Biochemist: The target is 1,4-dihydroxy-2-naphthoyl-CoA hydrolase: MQWKRQFTLEQLNAQSQGCMVEHLGIRYTRLTDDHLEAVMPVDSRTRQPLGLLHGGASVVLAESLGSVAGYLCTEGDQTVVGMEINANHLRAVSEGEVRGVCRALHVGRRNQVWQIDIFDSRNRLCCTSRLTTAVIAP

The starting antibody Fv, numbered sequentially along each chain, is: VH: QVQLVQSGAEVKKPGASVKVSCKAFGYTFTNYIIHWVRQAPGQGLEWVGWINGLVDLTNYAQKFQGRVTMTRDTSISTAYMELSRLRSDDTAVYYCARKSSFPKTFSIWGQGTMVTVSS VL: DIQMTQSPSSVSASVGDRVTIACRASESVGTLVNWYQQRPGKAPQLLIYAANLLRSGVPSRFSGSGSGTDFTLTINSLQPEDFATYYCQQLGLQTSTFGGGTKLEIK

Predicted complex (target, then binder):
């Protein structure tokens, strides 16, 4: 797997302006040669009614990471669209910040599969997710 | 191939209305926002507004509020821009452009529709 | 409303010259600035997005820079096909604004 686009973190975060990603406080924090990371606060934007991090918010973090990573592996006027996401919620989080780590399981010509693992502030796994994307030609 | 094809040139009198169409080919129309941009002869580009391809949601530049209406017909993958109470300074080429969400760009443009308003 | 002030409004240059075009936003737009080339009678064409990333197929003699409020487009070693009008654009979720344009003419 190789990133085919040379975005900086500043450029990635600017693209989130004015949408759900910004609204939930998601920020991309690290882009290495083989994975992409982001953080998301656990607060009134992302909590469910009982005060815990909403499982759906974790899925938004996972989808956002996988979609961006997927796009970074395309070239020209190609893009990606999400086809399927699944997640297992393994540990409750009530405060602080969670960190998502996205890496490739498969990068094909037409389809990609991304693994997204989300950790609490004590670095414990709280959600594990897979996103399938389709590569759309221009 | 992905493209936007616009309706033909129009000649109108002051006070009339014009409706320009923008038909999408080669992609899922409802996944994207269509923007409209105009250019008076010898002048720069001027943003008019946008319409969401899936839901009936629009946003217009303040200058055009009350005179512009953007609609779409998803069954034929077509966006429309209607400008009413035309005046001579509405003479321009009107472009549609597809907005990419990430990164935010206008990478696909229609060919333009010349609208001439003459007394 | 975000204003985009583009300068100069026109520039005369020769093949082989280096040209720099400036664009200033009235408030910070981060890196959400695109640059377009427009030939007479044609629709604009995207050159640069996210302030400094080249669209696929755009020659490397084009470059962009800037963040926040001040942006530039630079063309190194002008070619005959580069004589056109150039526009910067601020493009957010809700609205967009173009600079006034810079007409690049042969000297």
């Amino acid at each position: 797997m190789q990133w085919k686009r040379q975005f900086t973190l500043e450029q990635l975060n600017a693209q989130s302006q004015g949408c759900m990603v910004e609204h939930l406080g998601i920020r991309y924090t690290r882009l290495t040669d083989d994975h992409l990371e982001a953080v998301m606060p656990v607060d009134s934007r992302t909590r469910q009614p009982l005060g815990l991090l909403h499982g759906g918010a974790s899925v938004v973090l996972a989808e956002s990471l996988g979609s961006v990573a997927g796009y970074l592996c395309t070239e020209g006027d190609q893009t990606v669209v999400g086809m399927e996401i699944n997640a297992n919620h393994l540990r409750a989080v009530s405060e602080g910040e969670v960190r998502g780590v996205c890496r490739a399981l498969h990068v094909g010509r037409r389809n990609q599969v991304w693994q997204i693992d989300i950790f609490d502030s004590r670095n414990r796994l709280c959600c594990t997710s897979r996103l399938t994307t389709a590569v759309i030609a221009p | 191939q992905v493209q936007l094809v616009q309706s033909g040139a129009e000649v109108k009198k002051p006070g009339a209305s014009v409706k320009v169409s923008c038909k999408a080919f080669g992609y899922t129309f409802t996944n994207y926002i269509i923007h409209w941009v105009r250019q008076a002869p010898g002048q720069g580009l001027e943003w008019v507004g946008w319409i969401n391809g899936l839901v009936d949601l629009t946003n217009y530049a303040q200058k055009f509020q009350g005179r512009v209406t953007m609609t779409r017909d998803t069954s034929i993958s077509t966006a429309y821009m209607e400008l009413s109470r035309l005046r001579s300074d509405d003479t321009a080429v009107y472009y549609c452009a597809r907005k990419s969400s990430f990164p935010k760009t206008f990478s696909i443009w229609g060919q333009g529709t010349m609208v001439t308003v003459s007394s | 409303d975000i204003q985009m002030t583009q300068s100069p409004s026109s520039v005369s240059a020769s093949v082989g010259d280096r040209v720099t075009i400036a664009c200033r936003a009235s408030e910070s737009v981060g890196t959400l600035v695109n640059w377009y080339q427009q030939r007479p009678g044609k629709a604009p064409q995207l050159l640069i997005y996210a302030a400094n990333l080249l669209r696929s197929g755009v020659p490397s003699r084009f470059s962009g820079s800037g963040s926040g409020t001040d942006f530039t487009l630079t063309i190194n070693s002008l070619q005959p096909e580069d004589f056109a009008t150039y526009y910067c654009q601020q493009l957010g979720l809700q609205t967009s604004t173009f600079g006034g344009g810079t007409k690049l003419e042969i000297k």

Structural biologist: All structures and binding effects here are computed predictions, not measurements.

Biochemist: Might the H:p.Thr105Tyr variant be expected to bind more poorly? This CDR-H3 threonine has no stable target contact.

Structural biologist: No; it should bind better, and it becomes the parent sequence. H:Tyr105 hydrogen-bonds to target Asp77, probably thanks to its longer reach, and L:Leu53 gains contact with target Gln6.

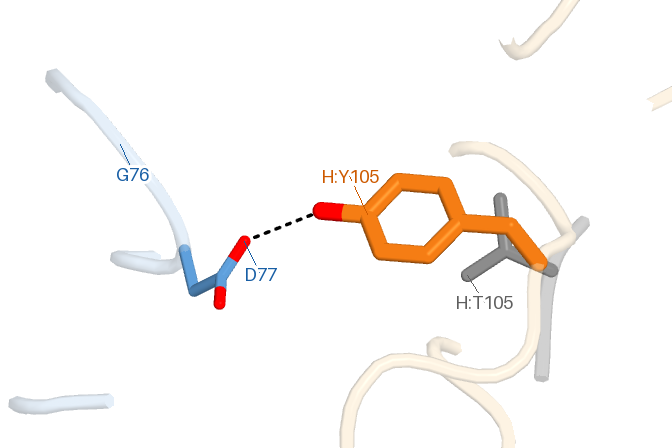
H:p.Thr105Tyr near target Gly76 and Asp77, with the old side chain gray, the new one orange and target residues blue. In every panel, a dashed line is a polar contact in that particular model; the text goes by what most predictions agree on, which may be fewer bonds.

Biochemist: H:Tyr27 makes no lasting contact, H:Arg98 hydrogen-bonds to the target's Pro138 backbone, and L:Tyr49 rests against target Phe7. Do H:p.Tyr27Leu, H:p.Arg98Glu and L:p.Tyr49His together weaken or strengthen binding?

Structural biologist: They greatly weaken predicted binding, leaving no reliable pose. Charge reversal or lost aromatic packing could be responsible, but the effects are inseparable here.

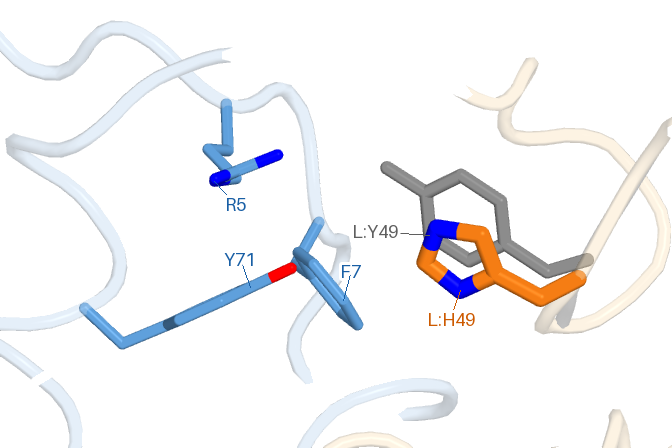
L:p.Tyr49His beside target Arg5, Phe7 and Tyr71.

Biochemist: In CDR-L2, L:Arg55 forms a salt bridge with target Asp77. Could L:p.Arg55Ser boost affinity?

Structural biologist: No, predicted binding falls sharply, and the binder's placement becomes uncertain. Serine is probably too short to reach the carboxylate.

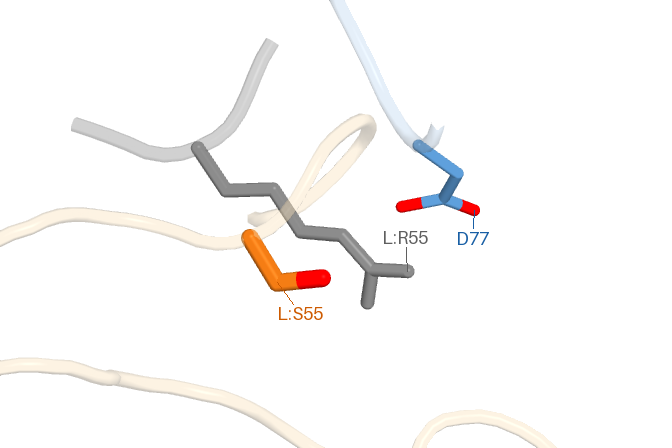
L:p.Arg55Ser near target Asp77.

Biochemist: H:Pro103 in CDR-H3 nestles against target Phe7, Gln15 and Tyr71. Tell me plainly whether H:p.Pro103Tyr helps or harms.

Structural biologist: It harms predicted binding severely, and no convincing complex emerges. Tyrosine may crowd this spot while removing proline's restraint on the loop.

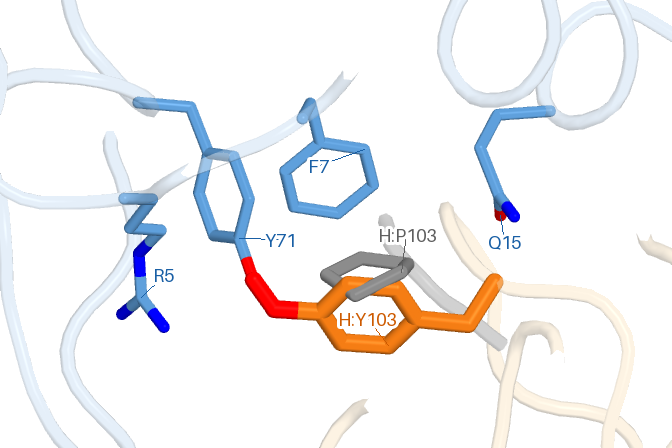
H:p.Pro103Tyr among target Arg5, Phe7, Gln15 and Tyr71.

Biochemist: L:Ser56 in CDR-L2 only grazes target Gly76. Might L:p.Ser56Tyr bind more poorly?

Structural biologist: No; binding should be similar, so the parent sequence stays. The ring lies against Gly76, perhaps offsetting the loss of H:Tyr105's bond to target Asp77 and L:Leu53's contact with target Gln6.

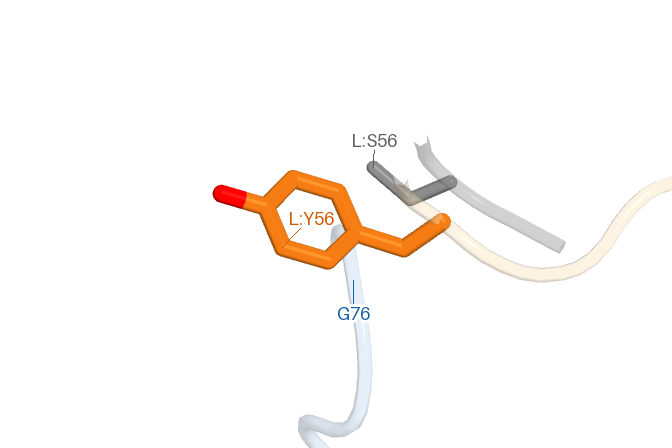
L:p.Ser56Tyr beside target Gly76.

Biochemist: H:Lys104 makes backbone-mediated hydrogen bonds with target Gln15, while L:Tyr49 and L:Arg55 engage target Phe7 and Asp77. Does combining H:p.Lys104Ala, L:p.Tyr49Ser and L:p.Arg55Gly weaken or strengthen binding?

Structural biologist: It weakens modelled binding drastically, with no trustworthy pose. Shortening these side chains probably removes several supports at once, so none takes the blame alone.

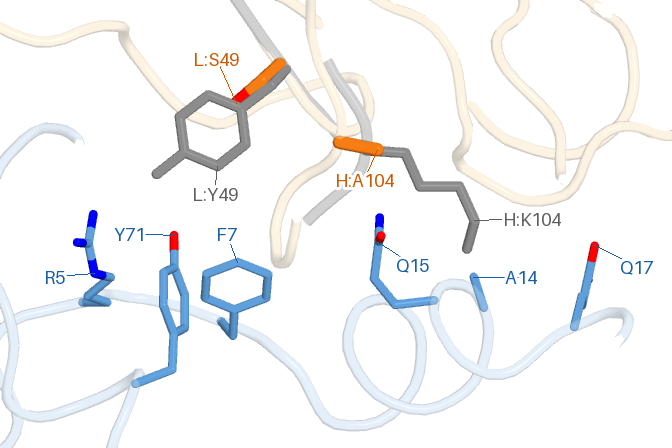
H:p.Lys104Ala and L:p.Tyr49Ser overlaid on the parent pose, near target Phe7, Gln15 and Tyr71.

Biochemist: Could L:p.Ser56Thr boost affinity where serine brushes target Gly76?

Structural biologist: No, predicted binding stays about level, and serine remains. Threonine packs against Gly76 and hydrogen-bonds to its backbone, while L:Leu93 reaches target Cys19. A bond at the rim may merely replace one to water.

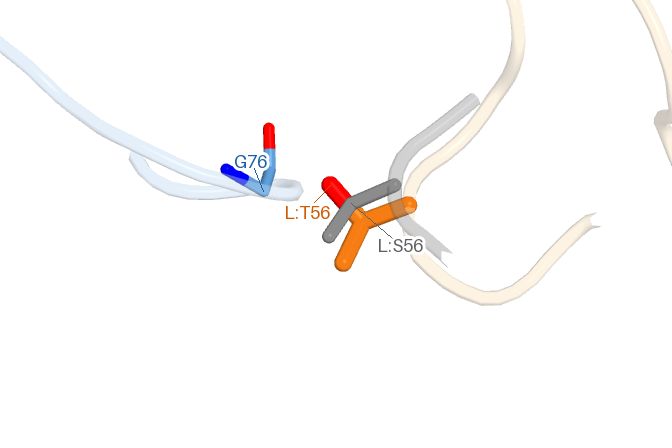
L:p.Ser56Thr beside target Gly76.

Biochemist: H:Asn31 in CDR-H1 and H:Gly53 in CDR-H2 lack stable contacts; L:Leu93 in CDR-L3 touches target Gly18. Do H:p.Asn31Arg, H:p.Gly53Pro and L:p.Leu93Val together help or harm?

Structural biologist: They help predicted binding, and all three enter the parent sequence. Neither new heavy-chain residue makes a consistent contact, while L:Val93 meets target Gln17 and Gly18. H:Lys104 bonds to Gln17's backbone and L:Ser56 settles against target Gly76, but H:Tyr105's bond to target Asp77 and L:Leu53's contact with target Gln6 disappear. Better fit or loop stiffening might contribute; no substitution is isolated.

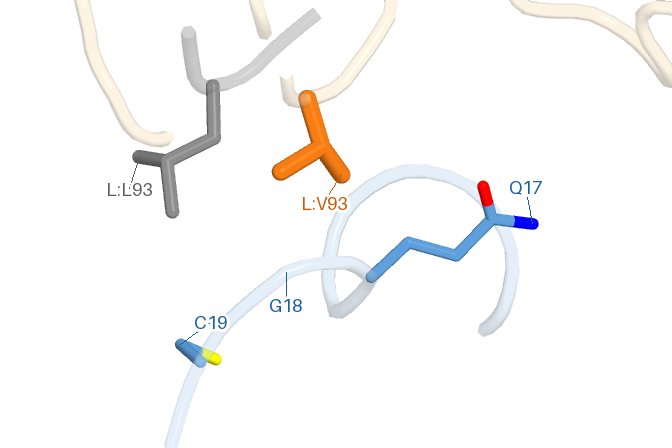
L:p.Leu93Val near target Gln17, Gly18 and Cys19.

Biochemist: H:Phe102 in CDR-H3 sits against target Gln15, Val68 and Tyr71. Might H:p.Phe102Ile bind more poorly?

Structural biologist: Yes, much poorer binding is expected, without a dependable pose. Isoleucine is also hydrophobic, but its branched shape probably cannot replace the broad, flat ring.

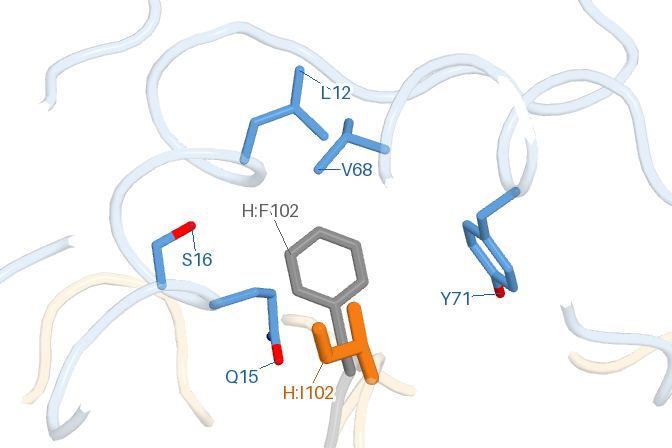
H:p.Phe102Ile overlaid on the parent pose, among target Leu12, Gln15, Val68 and Tyr71.

Biochemist: H:Ser100, also in CDR-H3, has no persistent contact. Does H:p.Ser100Met weaken or strengthen binding?

Structural biologist: It strengthens predicted binding and joins the parent sequence. Methionine only skims target Asp77, but H:Tyr105 regains its hydrogen bond there and adds packing, suggesting an indirect benefit. Meanwhile, H:Lys104 and L:Val93 lose target Gln17, and L:Ser56 eases off target Gly76.

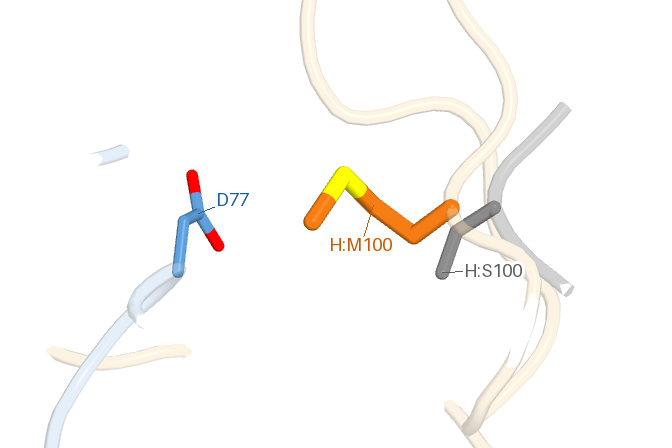
H:p.Ser100Met near target Asp77.

Biochemist: Could L:p.Arg55Tyr, replacing the salt-bridge partner of target Asp77, boost affinity?

Structural biologist: No, binding is expected to stay about level, so arginine is retained. Tyrosine hydrogen-bonds to and packs against Asp77, which also gains a salt bridge from H:Arg98 and a hydrogen bond from H:Ser107, though H:Tyr105's packing goes. A long, neutral donor apparently suffices when neighbours compensate.

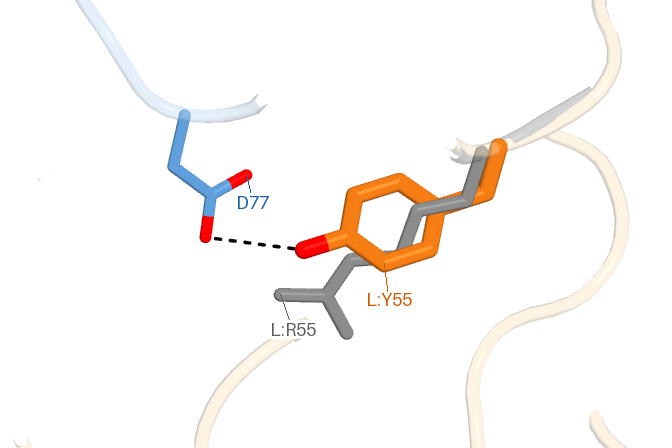
L:p.Arg55Tyr beside target Asp77.

Biochemist: Framework residue L:Tyr49 leans on target Phe7. Tell me plainly whether L:p.Tyr49Gly helps or harms.

Structural biologist: It harms predicted binding greatly. Glycine holds no contact, and although H:Phe102 picks up Phe7, H:Tyr105 and L:Ala50 lose packing against target Asp77 and Gln11, respectively. The missing ring probably leaves a cavity.

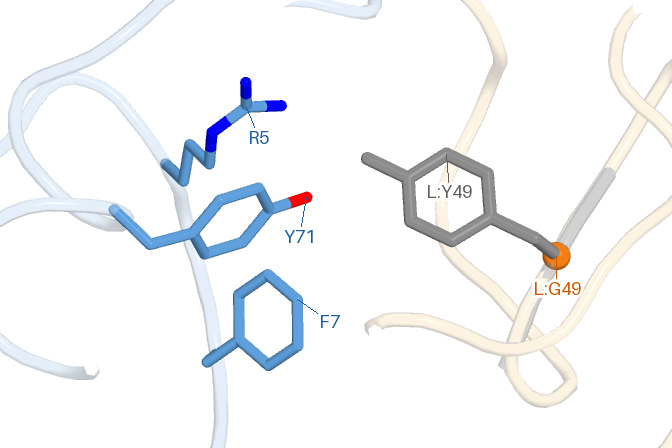
L:p.Tyr49Gly near target Arg5, Phe7 and Tyr71.

Biochemist: Might L:p.Ser56Lys, at that glancing contact with target Gly76, bind more poorly?

Structural biologist: No; binding should be similar, and the parent sequence stands. Lysine packs against Gly76 and forms a salt bridge with target Glu75, whose benefit may be cancelled by the cost of shedding water.

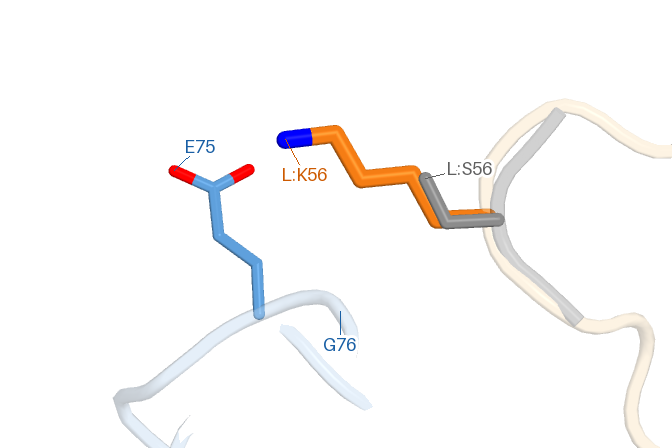
L:p.Ser56Lys beside target Glu75 and Gly76.

Biochemist: L:Ala50 in CDR-L2 touches target Gln11 and makes a backbone hydrogen bond to it. Does L:p.Ala50His weaken or strengthen binding?

Structural biologist: It weakens predicted binding. Histidine keeps those interactions, adds packing with target Phe7 and Gln15, and hydrogen-bonds to Gln15, as does H:Ser101's backbone. However, H:Phe102 loses target Leu12, while Gln15 loses H:Pro103's packing and H:Lys104's backbone bond. The extra bulk seems to unseat CDR-H3.

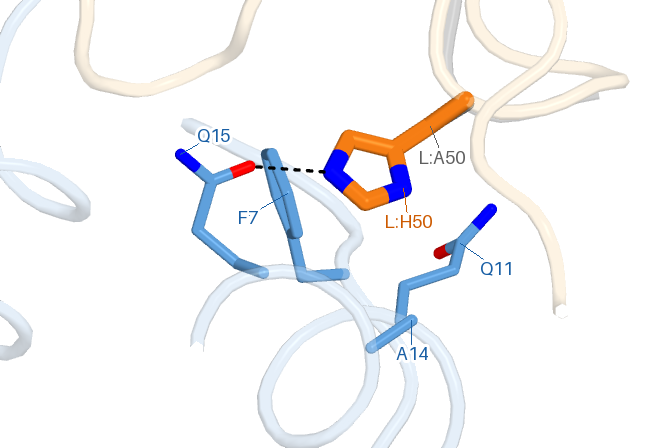
L:p.Ala50His among target Phe7, Gln11, Ala14 and Gln15.

Biochemist: H:Tyr32 grazes target Thr79, Ile136 and Ala137, L:Gly30 has no firm contact, and L:Val93 touches target Gly18. Could H:p.Tyr32Phe, L:p.Gly30Lys and L:p.Val93Pro together boost affinity?

Structural biologist: No, computed binding is about unchanged, and none is kept. L:Lys30 touches target Ala14 and hydrogen-bonds to target Gln17, while L:Pro93 meets Gln17 and Gly18. H:Phe32 lacks stable contacts and H:Tyr105 loses packing against target Asp77, so gains and losses may cancel.

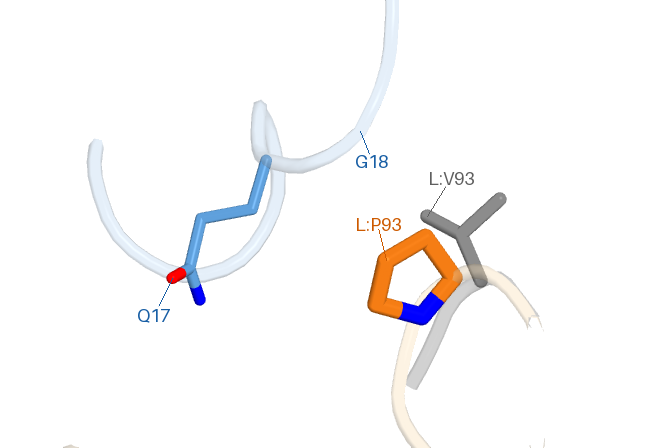
L:p.Val93Pro beside target Gln17 and Gly18.

Biochemist: H:Arg98 bonds to target Pro138, H:Pro103 contacts target Phe7, Gln15 and Tyr71, and L:Ala50 engages target Gln11. Does combining H:p.Arg98Asp, H:p.Pro103Ser and L:p.Ala50Ser help or harm?

Structural biologist: It harms modelled binding badly, leaving the pose unresolved. An acid near target Asp77 or a floppier CDR-H3 could explain it, though neither is tested alone.

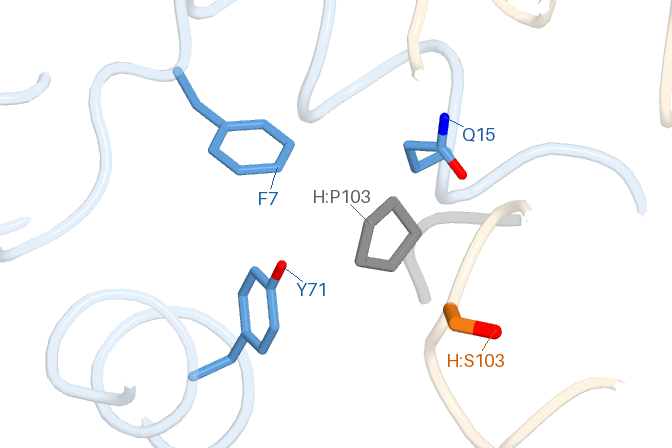
H:p.Pro103Ser overlaid on the parent pose, near target Phe7, Gln15 and Tyr71.

Biochemist: L:Leu32 contacts target Ala14 and Gln15, L:Asn52 hydrogen-bonds to target Gln11, and L:Leu53 covers target Phe7 and Gln11. Might a variant with L:p.Leu32Ile, L:p.Asn52Ser and L:p.Leu53Tyr bind more poorly?

Structural biologist: Yes, poorer binding is expected. L:Ile32 and L:Ser52 preserve their contacts, but L:Tyr53 leaves Gln11 to lie along target Arg5, Gln6 and Phe7, and H:Tyr105 loses packing against target Asp77. The bulkier ring is a plausible but unproven cause.

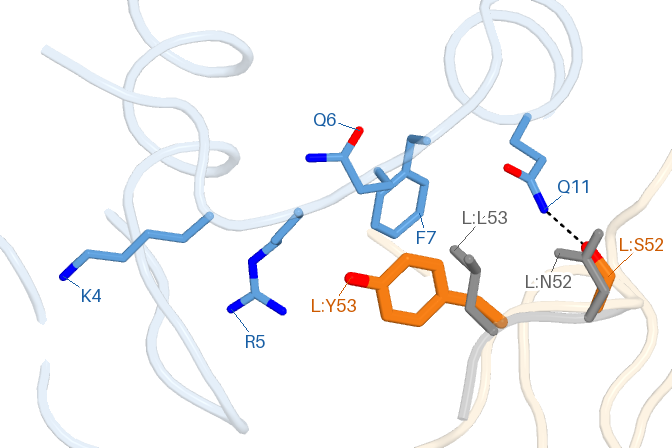
L:p.Leu53Tyr and L:p.Asn52Ser near target Arg5, Gln6, Phe7 and Gln11.

Biochemist: Which sequence comes out best overall?

Structural biologist: The one carrying H:p.Asn31Arg, H:p.Gly53Pro, H:p.Ser100Met, H:p.Thr105Tyr and L:p.Leu93Val: VH: QVQLVQSGAEVKKPGASVKVSCKAFGYTFTRYIIHWVRQAPGQGLEWVGWINPLVDLTNYAQKFQGRVTMTRDTSISTAYMELSRLRSDDTAVYYCARKMSFPKYFSIWGQGTMVTVSS VL: DIQMTQSPSSVSASVGDRVTIACRASESVGTLVNWYQQRPGKAPQLLIYAANLLRSGVPSRFSGSGSGTDFTLTINSLQPEDFATYYCQQLGVQTSTFGGGTKLEIK

It is predicted to bind far better than the start, with a confidently modelled interface in which H:Arg31 now touches target Ile136.

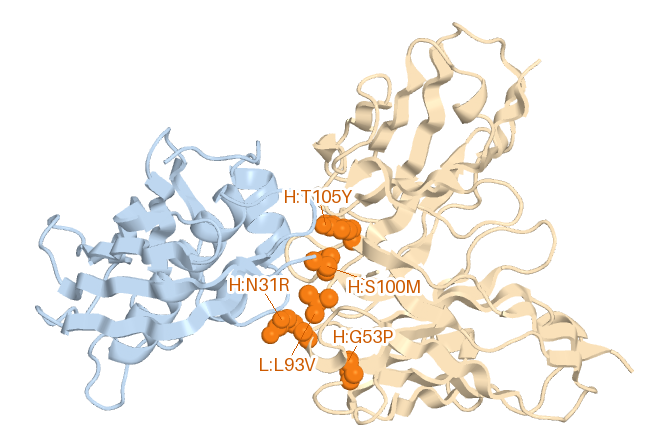
The final complex, with the target pale blue, the binder pale orange and side chains that differ from the start as orange spheres.

Biochemist: What does this target want from a binder?

Structural biologist: The predictions favor close-fitting rings against the target patch around Phe7, Gln15 and Tyr71: aromatic H:Phe102 and L:Tyr49, with compact H:Pro103. Beside target Gln11 they favor small L:Ala50, which appears to leave room for H:Lys104's bonds to Gln15. Around target Asp77 they prefer long hydrogen-bond donors, H:Tyr105 and either L:Arg55 or L:Tyr55, with H:Met100 nearby.

They disfavor removing those aromatic rings, enlarging H:Pro103 or L:Ala50, and cutting L:Arg55 down to a small residue. Acids replacing H:Arg98 look risky, though they appear only in combinations. L:Ser56 tolerates varied side chains, but extra contacts there bring no predicted gain.